# Fitting a nanobody to a mixed hydrophobic and charged patch on a cytidyltransferase-like protein

This site on a bacterial cytidyltransferase-like protein posed a problem of mixed chemistry. Its strands and helices offered aliphatic side chains, but lysines, acidic residues and exposed backbone lay among them. A binder had to cover the hydrophobic parts without stranding the polar groups next door. Every structure and every verdict on binding here came from computation, with nothing measured in the lab.

Target sequence: MIVYTGGTFDLFHVGHVELLKKCKELGEVVVSVNTDEFVLQYKGLKPNVCLEHRIEVLLACRYVDKVIVNEGGKDSKPAILCVKPDIIVVGDDWAPPKNYLKQLSVTQQWLDEHNIKLMFVPYCKKTSSSKIRASCEK

Starting nanobody (VHH, 118 residues): QVKLEESGGGLVQAGGSLRLSCAASGSVDDIAAIGWFRQAPGKEREFVADINTFHDRTYYADSVKGRFTIYRDNYKNTVYLQMNSLKPEDTAVYYCNAKMWYRPIKYWGQGTQVTVSS

Co-folded model of the target and the binder:
């Protein structure tokens, strides 16, 4: 089973590790990593860690098999089609009422046509990149 | 760095077949997907087919499904596009393309002309 999970993975922390471990329980894990430019556009700030270093840290995680760069920005279809996964996994911080499919610029019909499942998994609330950054600025 | 060398293009009558080849060299272990785009005169370059090197899964544009087959050789450094039941609208320059793991870079071949006469 090929598992796809997308994100920024800035200031890599135990919440990221727990998500990736759940992905690894399902199969081989491909991480799609957002560019600095897309994060700036989406969040108004660049990541604290540059793309190259975020990728190196992810590759050191034992639960990550491959990393690809999300070059489609808000449109995740190019990265998803490159990987051809069986399942997309995301933290339940994206569960309804949030619309994660809109975040990827896909529809349920598109996922069904490509035989791709979407799964929400419990997401760690203990830490975040925002909490780490705030702690460093106190 | 990856280098891509296409071959196998040519002139063929409608209903005929051609097989394109794309030989990859350099950092070939870092290739995530390799495949083909095509560009007809006056048109945008369009996706044709690709194969993911992690699992050998394939994806085809709707316009070529059932007629074209993409596959890799035993050495996994050469990708083939078998084109059957060719139509005049398949006439284009066909470009090999490689997408990379770990880096937002793509490599392109110089292209090979396919001409399908009616």
């Amino acid at each position: 089973m090929i598992v796809y999970t997308g994100g920024t993975f800035d200031l890599f922390h135990v919440g990221h590790v727990e998500l990736l471990k759940k992905c690894k329980e399902l199969g081989e894990v491909v991480v799609s990593v957002n560019t600095d430019e897309f994060v700036l556009q989406y969040k108004g700030l660049k990541p604290n860690v540059c793309l190259e270093h975020r990728i190196e840290v992810l590759l050191a995680c034992r639960y990550v098999d491959k990393v690809i760069v999300n070059e489609g920005g808000k449109d995740s279809k190019p990265a998803i089609l490159c990987v051809k996964p069986d399942i997309i996994v995301v933290g339940d911080d994206w569960a309804p009422p949030k619309n994660y499919l809109k975040q990827l610029s896909v529809t349920q019909q598109w996922l069904d046509e490509h035989n791709i499942k979407l799964m929400f998994v419990p997401y760690c609330k203990k830490t975040s990149s925002s909490k780490i950054r705030a702690s460093c600025e106190k | 760095q990856v280098k891509l060398e296409e071959s196998g293009g040519g002139l063929v009558q409608a209903g005929g077949s051609l097989r394109l080849s794309c030989a990859a060299s350099g950092s070939v272990d870092d290739i995530a997907a390799i495949g083909w785009f095509r560009q007809a005169p006056g048109k945008e370059r369009e996706f044709v087919a690709d194969i993911n090197t992690f699992h050998d899964r394939t994806y085809y544009a709707d316009s070529v499904k059932g007629r074209f087959t993409i596959y890799r050789d035993n050495y996994k450094n050469t990708v083939y596009l078998q084109m059957n039941s060719l139509k005049p609208e398949d006439t284009a320059v066909y470009y090999c393309n490689a997408k990379m793991w770990y880096r937002p870079i793509k490599y392109w071949g110089q292209g090979t002309q396919v001409t399908v006469s009616s």

Residues are numbered sequentially along each chain, not by an antibody scheme. Mutations always refer to the binder.

In the starting model, CDR2 ran from the target's strand residues I2, E28, V30 and K66 to its helical L81 and C82 and the loop carrying K84 and D86. CDR3 lay along the target strand from K66 to V69. Each mutant was built on, and compared with, the best design up to that point, called the working design.

## 1. N52M/P104G

This double mutant ranked lower than the starting design. In CDR2, N52 had hydrogen-bonded to the backbone of target C82, whereas methionine only rested against target V83. In CDR3, P104 had sat against target V69 and E71, which glycine merely grazed. Losing a polar anchor could have hurt, as could swapping a rigid ring for a flexible residue, and the two effects could not be separated. Neither mutation was kept.

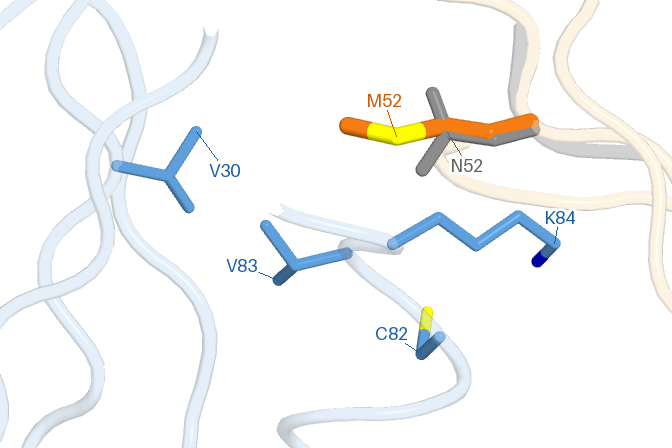
N52M near target V30, C82, V83 and K84, with the old side chain in gray, the new one in orange and the target's residues in blue. In every panel, a dashed line is a polar contact in that particular model; some don't hold up in repeat predictions, and the text doesn't count them.

## 2. Y59L

Y59L brought a predicted gain. The CDR2 tyrosine had touched target L81 and H114, and leucine kept only L81. Elsewhere, binder N52 added a hydrogen bond to the backbone of target V83, and binder H55 formed one to target E28. Leucine is a natural hydrophobic partner for another leucine, and its smaller size may have let CDR2 settle more favorably. This became the working design.

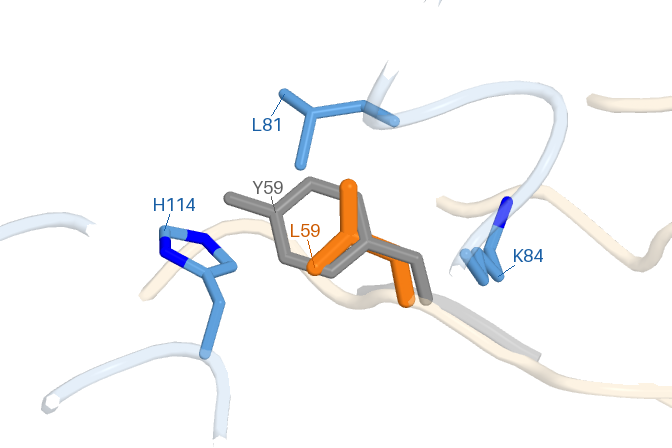
Y59L beside target L81, K84 and H114.

## 3. R103K

R103K left the ranking essentially unchanged. Arginine at this CDR3 position had only brushed target V69, and lysine did the same. A swap that preserved the charge at such a peripheral position plausibly had little to alter. The working design retained R103.

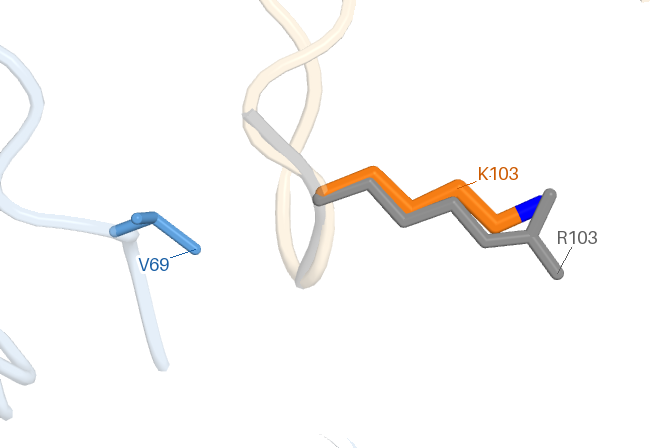
R103K next to target V69.

## 4. N52K/M100V

The result for N52K/M100V was a predicted loss. N52 had hydrogen-bonded to the backbone of target C82 and V83. The longer lysine bonded to the backbone of target L81 instead and lay against C82 and K84. In CDR3, M100 had made glancing contact with target I68, and valine made no lasting contact.

Binder H55 traded its hydrogen bond with target E28 for one to the V83 backbone, binder R57 left target I2, and the salt bridge from binder D50 to target K84 disappeared. A new positive charge beside K84 may have unsettled this network, although M100V could also have contributed. Both were discarded.

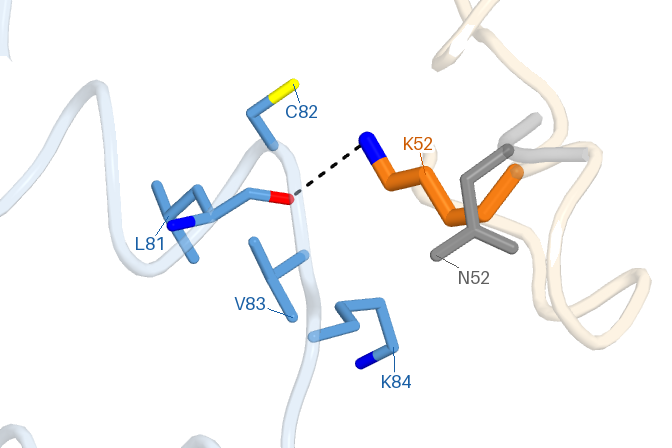
N52K among target L81, C82, V83 and K84.

## 5. A32L/N52Q

A32L/N52Q ranked far lower than the working design. In CDR1, A32 had hardly reached target C82, while leucine pressed against both C82 and I68. Glutamine at 52 kept the hydrogen bond to the target's V83 backbone but lost the one to C82. Both mutations added bulk near C82, so crowding was a possible cause, though neither could be blamed individually. The pair was dropped.

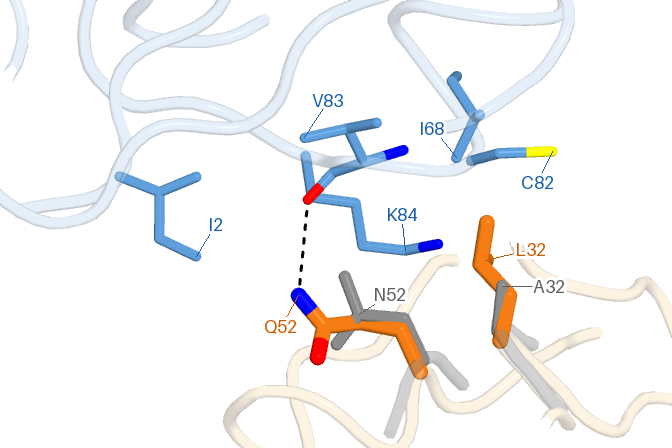
N52Q and A32L with target I2, I68, C82, V83 and K84.

## 6. Y102I

Isoleucine at 102 ranked lower. The CDR3 tyrosine had lain against target L59, K66 and V67, hydrogen-bonding to K66 and pairing backbone to backbone with V67. Isoleucine touched target I55 and V67 and extended the backbone pairing to V69, but gave up target L59 and K66.

Binder R103 gained a salt bridge with target E52. However, binder K106 lost its bridge with target E71, binder L59 left target L81, and binder N52 lost its bond to the C82 backbone. Such scattered changes suggested that the nanobody had shifted, at a cost the extra backbone pairing did not repay. Y102 stayed in the working design.

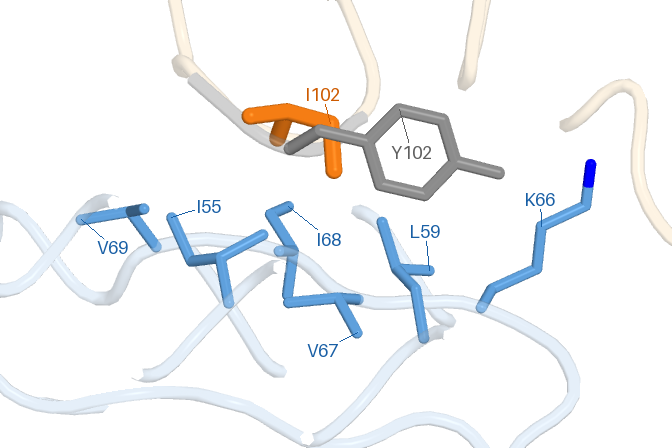
Y102I alongside target I55, L59, K66, V67, I68 and V69.

## 7. H55V/K106Y

A large predicted loss followed H55V/K106Y. Valine in CDR2 preserved the histidine's contact with target I2 but could not hydrogen-bond to E28. Tyrosine in CDR3 lay against target E71, where K106 had formed a salt bridge. Binder N52 also lost its bond to the target's C82 backbone, and binder R57 came away from I2. Two target carboxylates were thus deprived of their partners at once, which may have accounted for the drop. Neither mutation was carried forward.

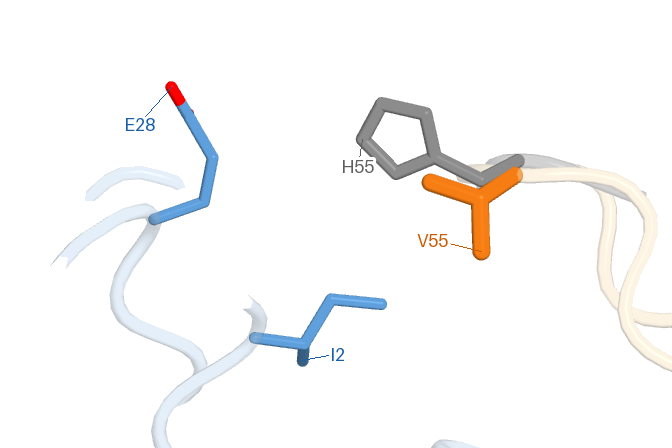
H55V near target I2 and E28.

## 8. F54M/Y102E

F54M/Y102E ranked higher. Methionine in CDR2 covered the same target residues as phenylalanine had: I2, E28, V30 and K66. Glutamate at 102 kept the backbone pairing with target V67 and the contact with target L59, and it added I55. It lost the tyrosine's hydrogen bond to K66, while binder N52 lost its bond to the C82 backbone.

The contacts did not clearly explain the gain. Flexible methionine may have fitted the strand surface better, or glutamate may have suited the vicinity of K66, though no salt bridge appeared there. Both mutations entered the working design, with the credit shared.

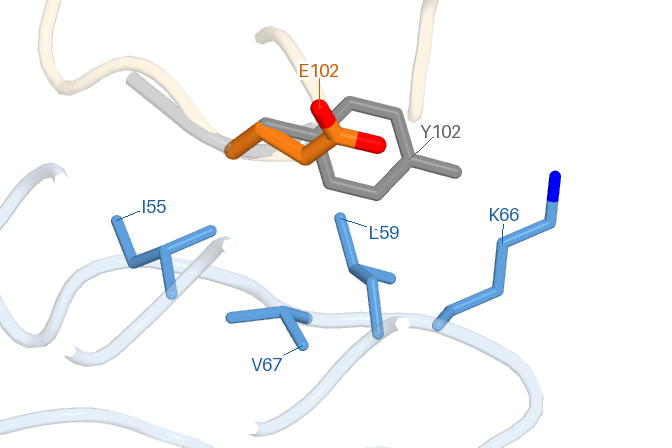
Y102E with target I55, L59, K66 and V67.

## 9. H55F/L59V

This pair of CDR2 mutations ranked much lower. Phenylalanine at 55 touched target I2 and E28, putting a nonpolar ring where histidine had offered the carboxylate a hydrogen bond. Valine at 59, shorter than leucine, lost target L81 and met K84 instead. Either an awkward neighbor for E28 or the uncovering of L81 could have been responsible. The working design stayed as it was.

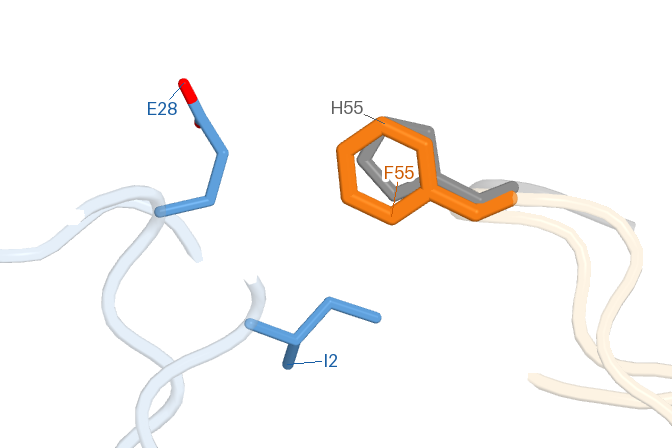
H55F beside target I2 and E28.

## 10. L59I

Even the conservative L59I gave a predicted loss. Isoleucine maintained the leucine's contact with target L81 and also touched K84. Because the two side chains are isomers, shape was the likely issue: isoleucine branches right next to the backbone and may have fitted less comfortably. Valine, in the preceding mutant, shared that branching and also met K84. Leucine was retained.

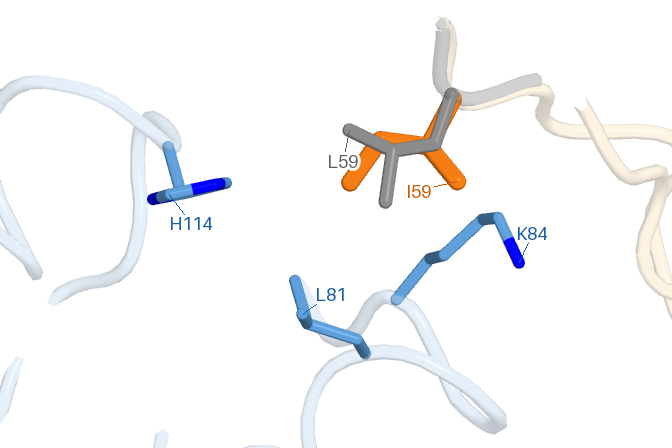
L59I near target L81, K84 and H114.

## 11. D50M/W101Y

With D50M/W101Y, the design ranked far lower. D50 in CDR2 had formed a salt bridge with target K84, which methionine replaced with a contact to C82. W101 in CDR3 had spanned target V30, K66 and I68, and the smaller tyrosine no longer reached V30. Binder N52 regained its bond to the C82 backbone, but that did not rescue the mutant. The lost charge pair and the reduced hydrophobic cover were both plausible causes, and both mutations were set aside.

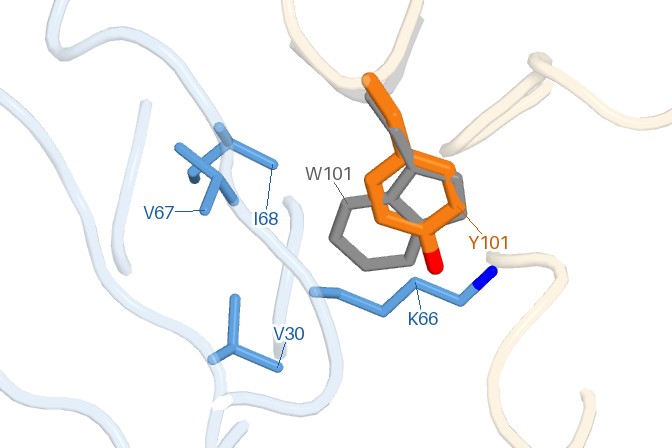
W101Y against target V30, K66, V67 and I68.

## 12. R57D

Reversing the charge with R57D produced a predicted loss. The CDR2 arginine had lain along target I2 and K84, hydrogen-bonded to the K84 backbone and formed a salt bridge with D86. Aspartate kept only a contact with K84. It was probably too short to cover I2, and its charge was a poor match for D86. The mutation was not kept.

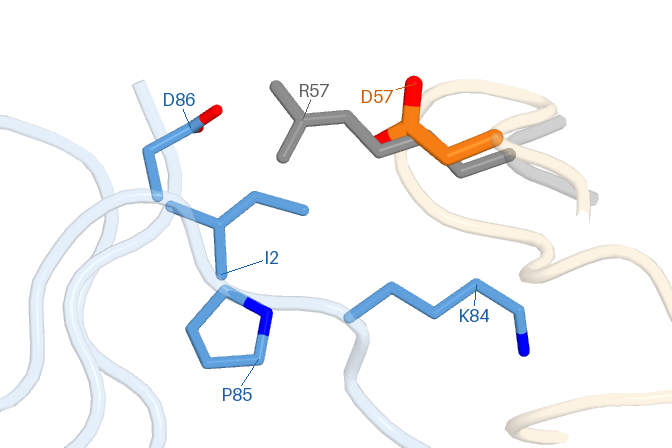
R57D with target I2, K84, P85 and D86.

## 13. M54A

M54A ranked far below the working design. Methionine had covered target I2, E28, V30 and K66, whereas alanine held no consistent contact with the target. As a single mutation, this was good evidence that position 54 needed enough side chain to reach the aliphatic surface of those strands, including the carbon stems of the charged residues. M54 remained.

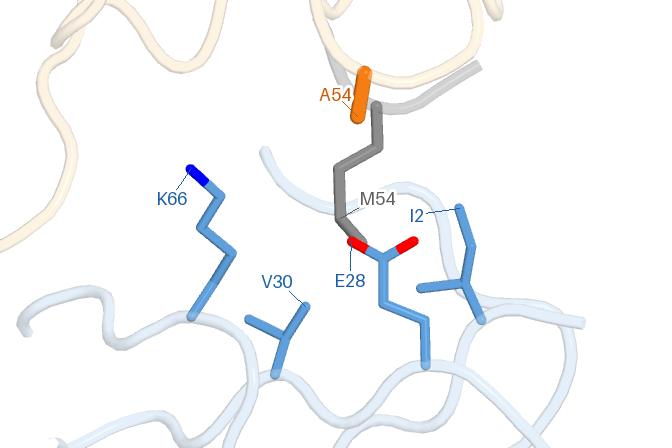
M54A facing target I2, E28, V30 and K66.

## 14. H55Q/R57K

The outcome for H55Q/R57K was a predicted gain. Glutamine stayed against target I2 but lacked the histidine's hydrogen bond to E28. Lysine preserved the contacts with target I2 and K84 and the salt bridge with D86, losing the hydrogen bond to the K84 backbone.

The contacts alone did not account for the improvement, but they showed that those hydrogen bonds were dispensable in this combination. Unlike valine or phenylalanine, glutamine still left a polar group near E28, which may have mattered. Both mutations joined the working design, and neither was tested alone.

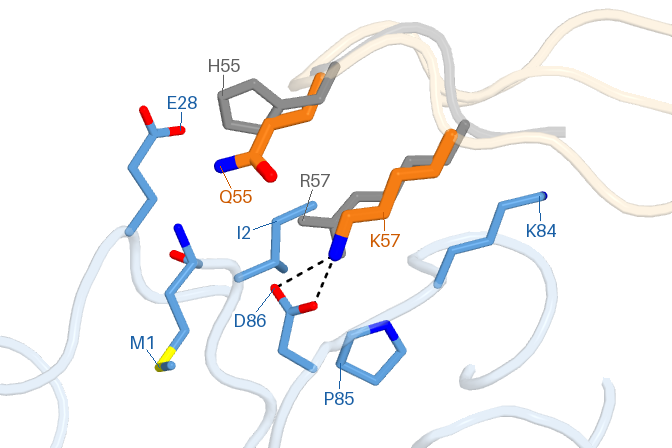
R57K and H55Q among target M1, I2, E28, K84, P85 and D86.

## 15. M54F/E102Y

Restoring the original aromatic residues with M54F/E102Y caused a large predicted loss. Phenylalanine touched everything methionine had, plus target D65. Tyrosine kept target L59 and the backbone pairing with V67 and lay against V67 itself, but it left I55 and did not recover its earlier hydrogen bond to K66. Binder N52 also lost a contact with target K84. The result reinforced the preference for M54 and E102 as a pair without revealing which mattered more, and both stayed.

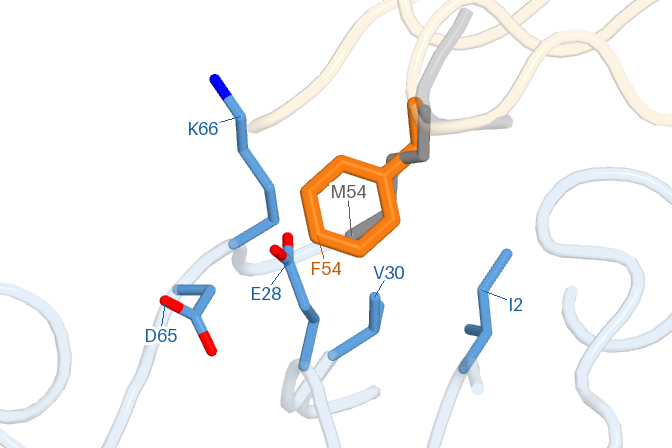
M54F with target I2, E28, V30, D65 and K66.

## The final design

The best design overall was mutant 14, carrying F54M/H55Q/R57K/Y59L/Y102E. It ranked far higher than the start, and its interface was predicted with confidence.

Final sequence: QVKLEESGGGLVQAGGSLRLSCAASGSVDDIAAIGWFRQAPGKEREFVADINTMQDKTLYADSVKGRFTIYRDNYKNTVYLQMNSLKPEDTAVYYCNAKMWERPIKYWGQGTQVTVSS

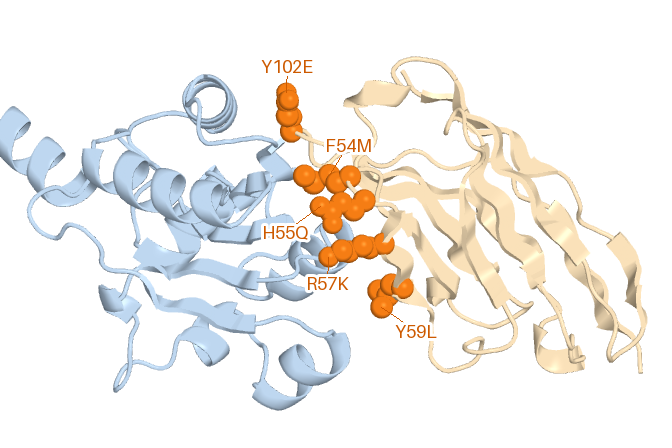
The whole final complex, with the target in pale blue, the binder in pale orange and the side chains that differ from the start as orange spheres.

## What this target wanted from a binder

The predictions favored a CDR2 that combined hydrophobic cover with well-placed charge. Single mutations pointed to a substantial side chain at binder position 54 over target I2, E28, V30 and K66, leucine at 59 against target L81, and a long, positive residue at 57 facing target D86. Evidence from paired mutations supported a polar residue at 55, asparagine at 52 for the target backbone around V83, and aspartate at 50 opposite target K84.

In CDR3, the favored arrangement had W101 across target V30, K66 and I68, P104 against V69 and E71, and K106 paired with E71, though these were only varied in double mutants. Position 102 paired with the target's V67 backbone in every variant, and glutamate there, together with M54, was preferred to the original aromatic pair. Position 103 accepted either arginine or lysine.

The predictions disfavored alanine at 54, aspartate at 57, isoleucine at 102 and beta-branched residues at 59. More tentatively, they argued against longer side chains at 52, nonpolar ones at 55 and the removal of existing salt bridges. Additional contacts did not reliably raise the ranking, and side chains whose shape and charge suited their neighbors appeared to matter more.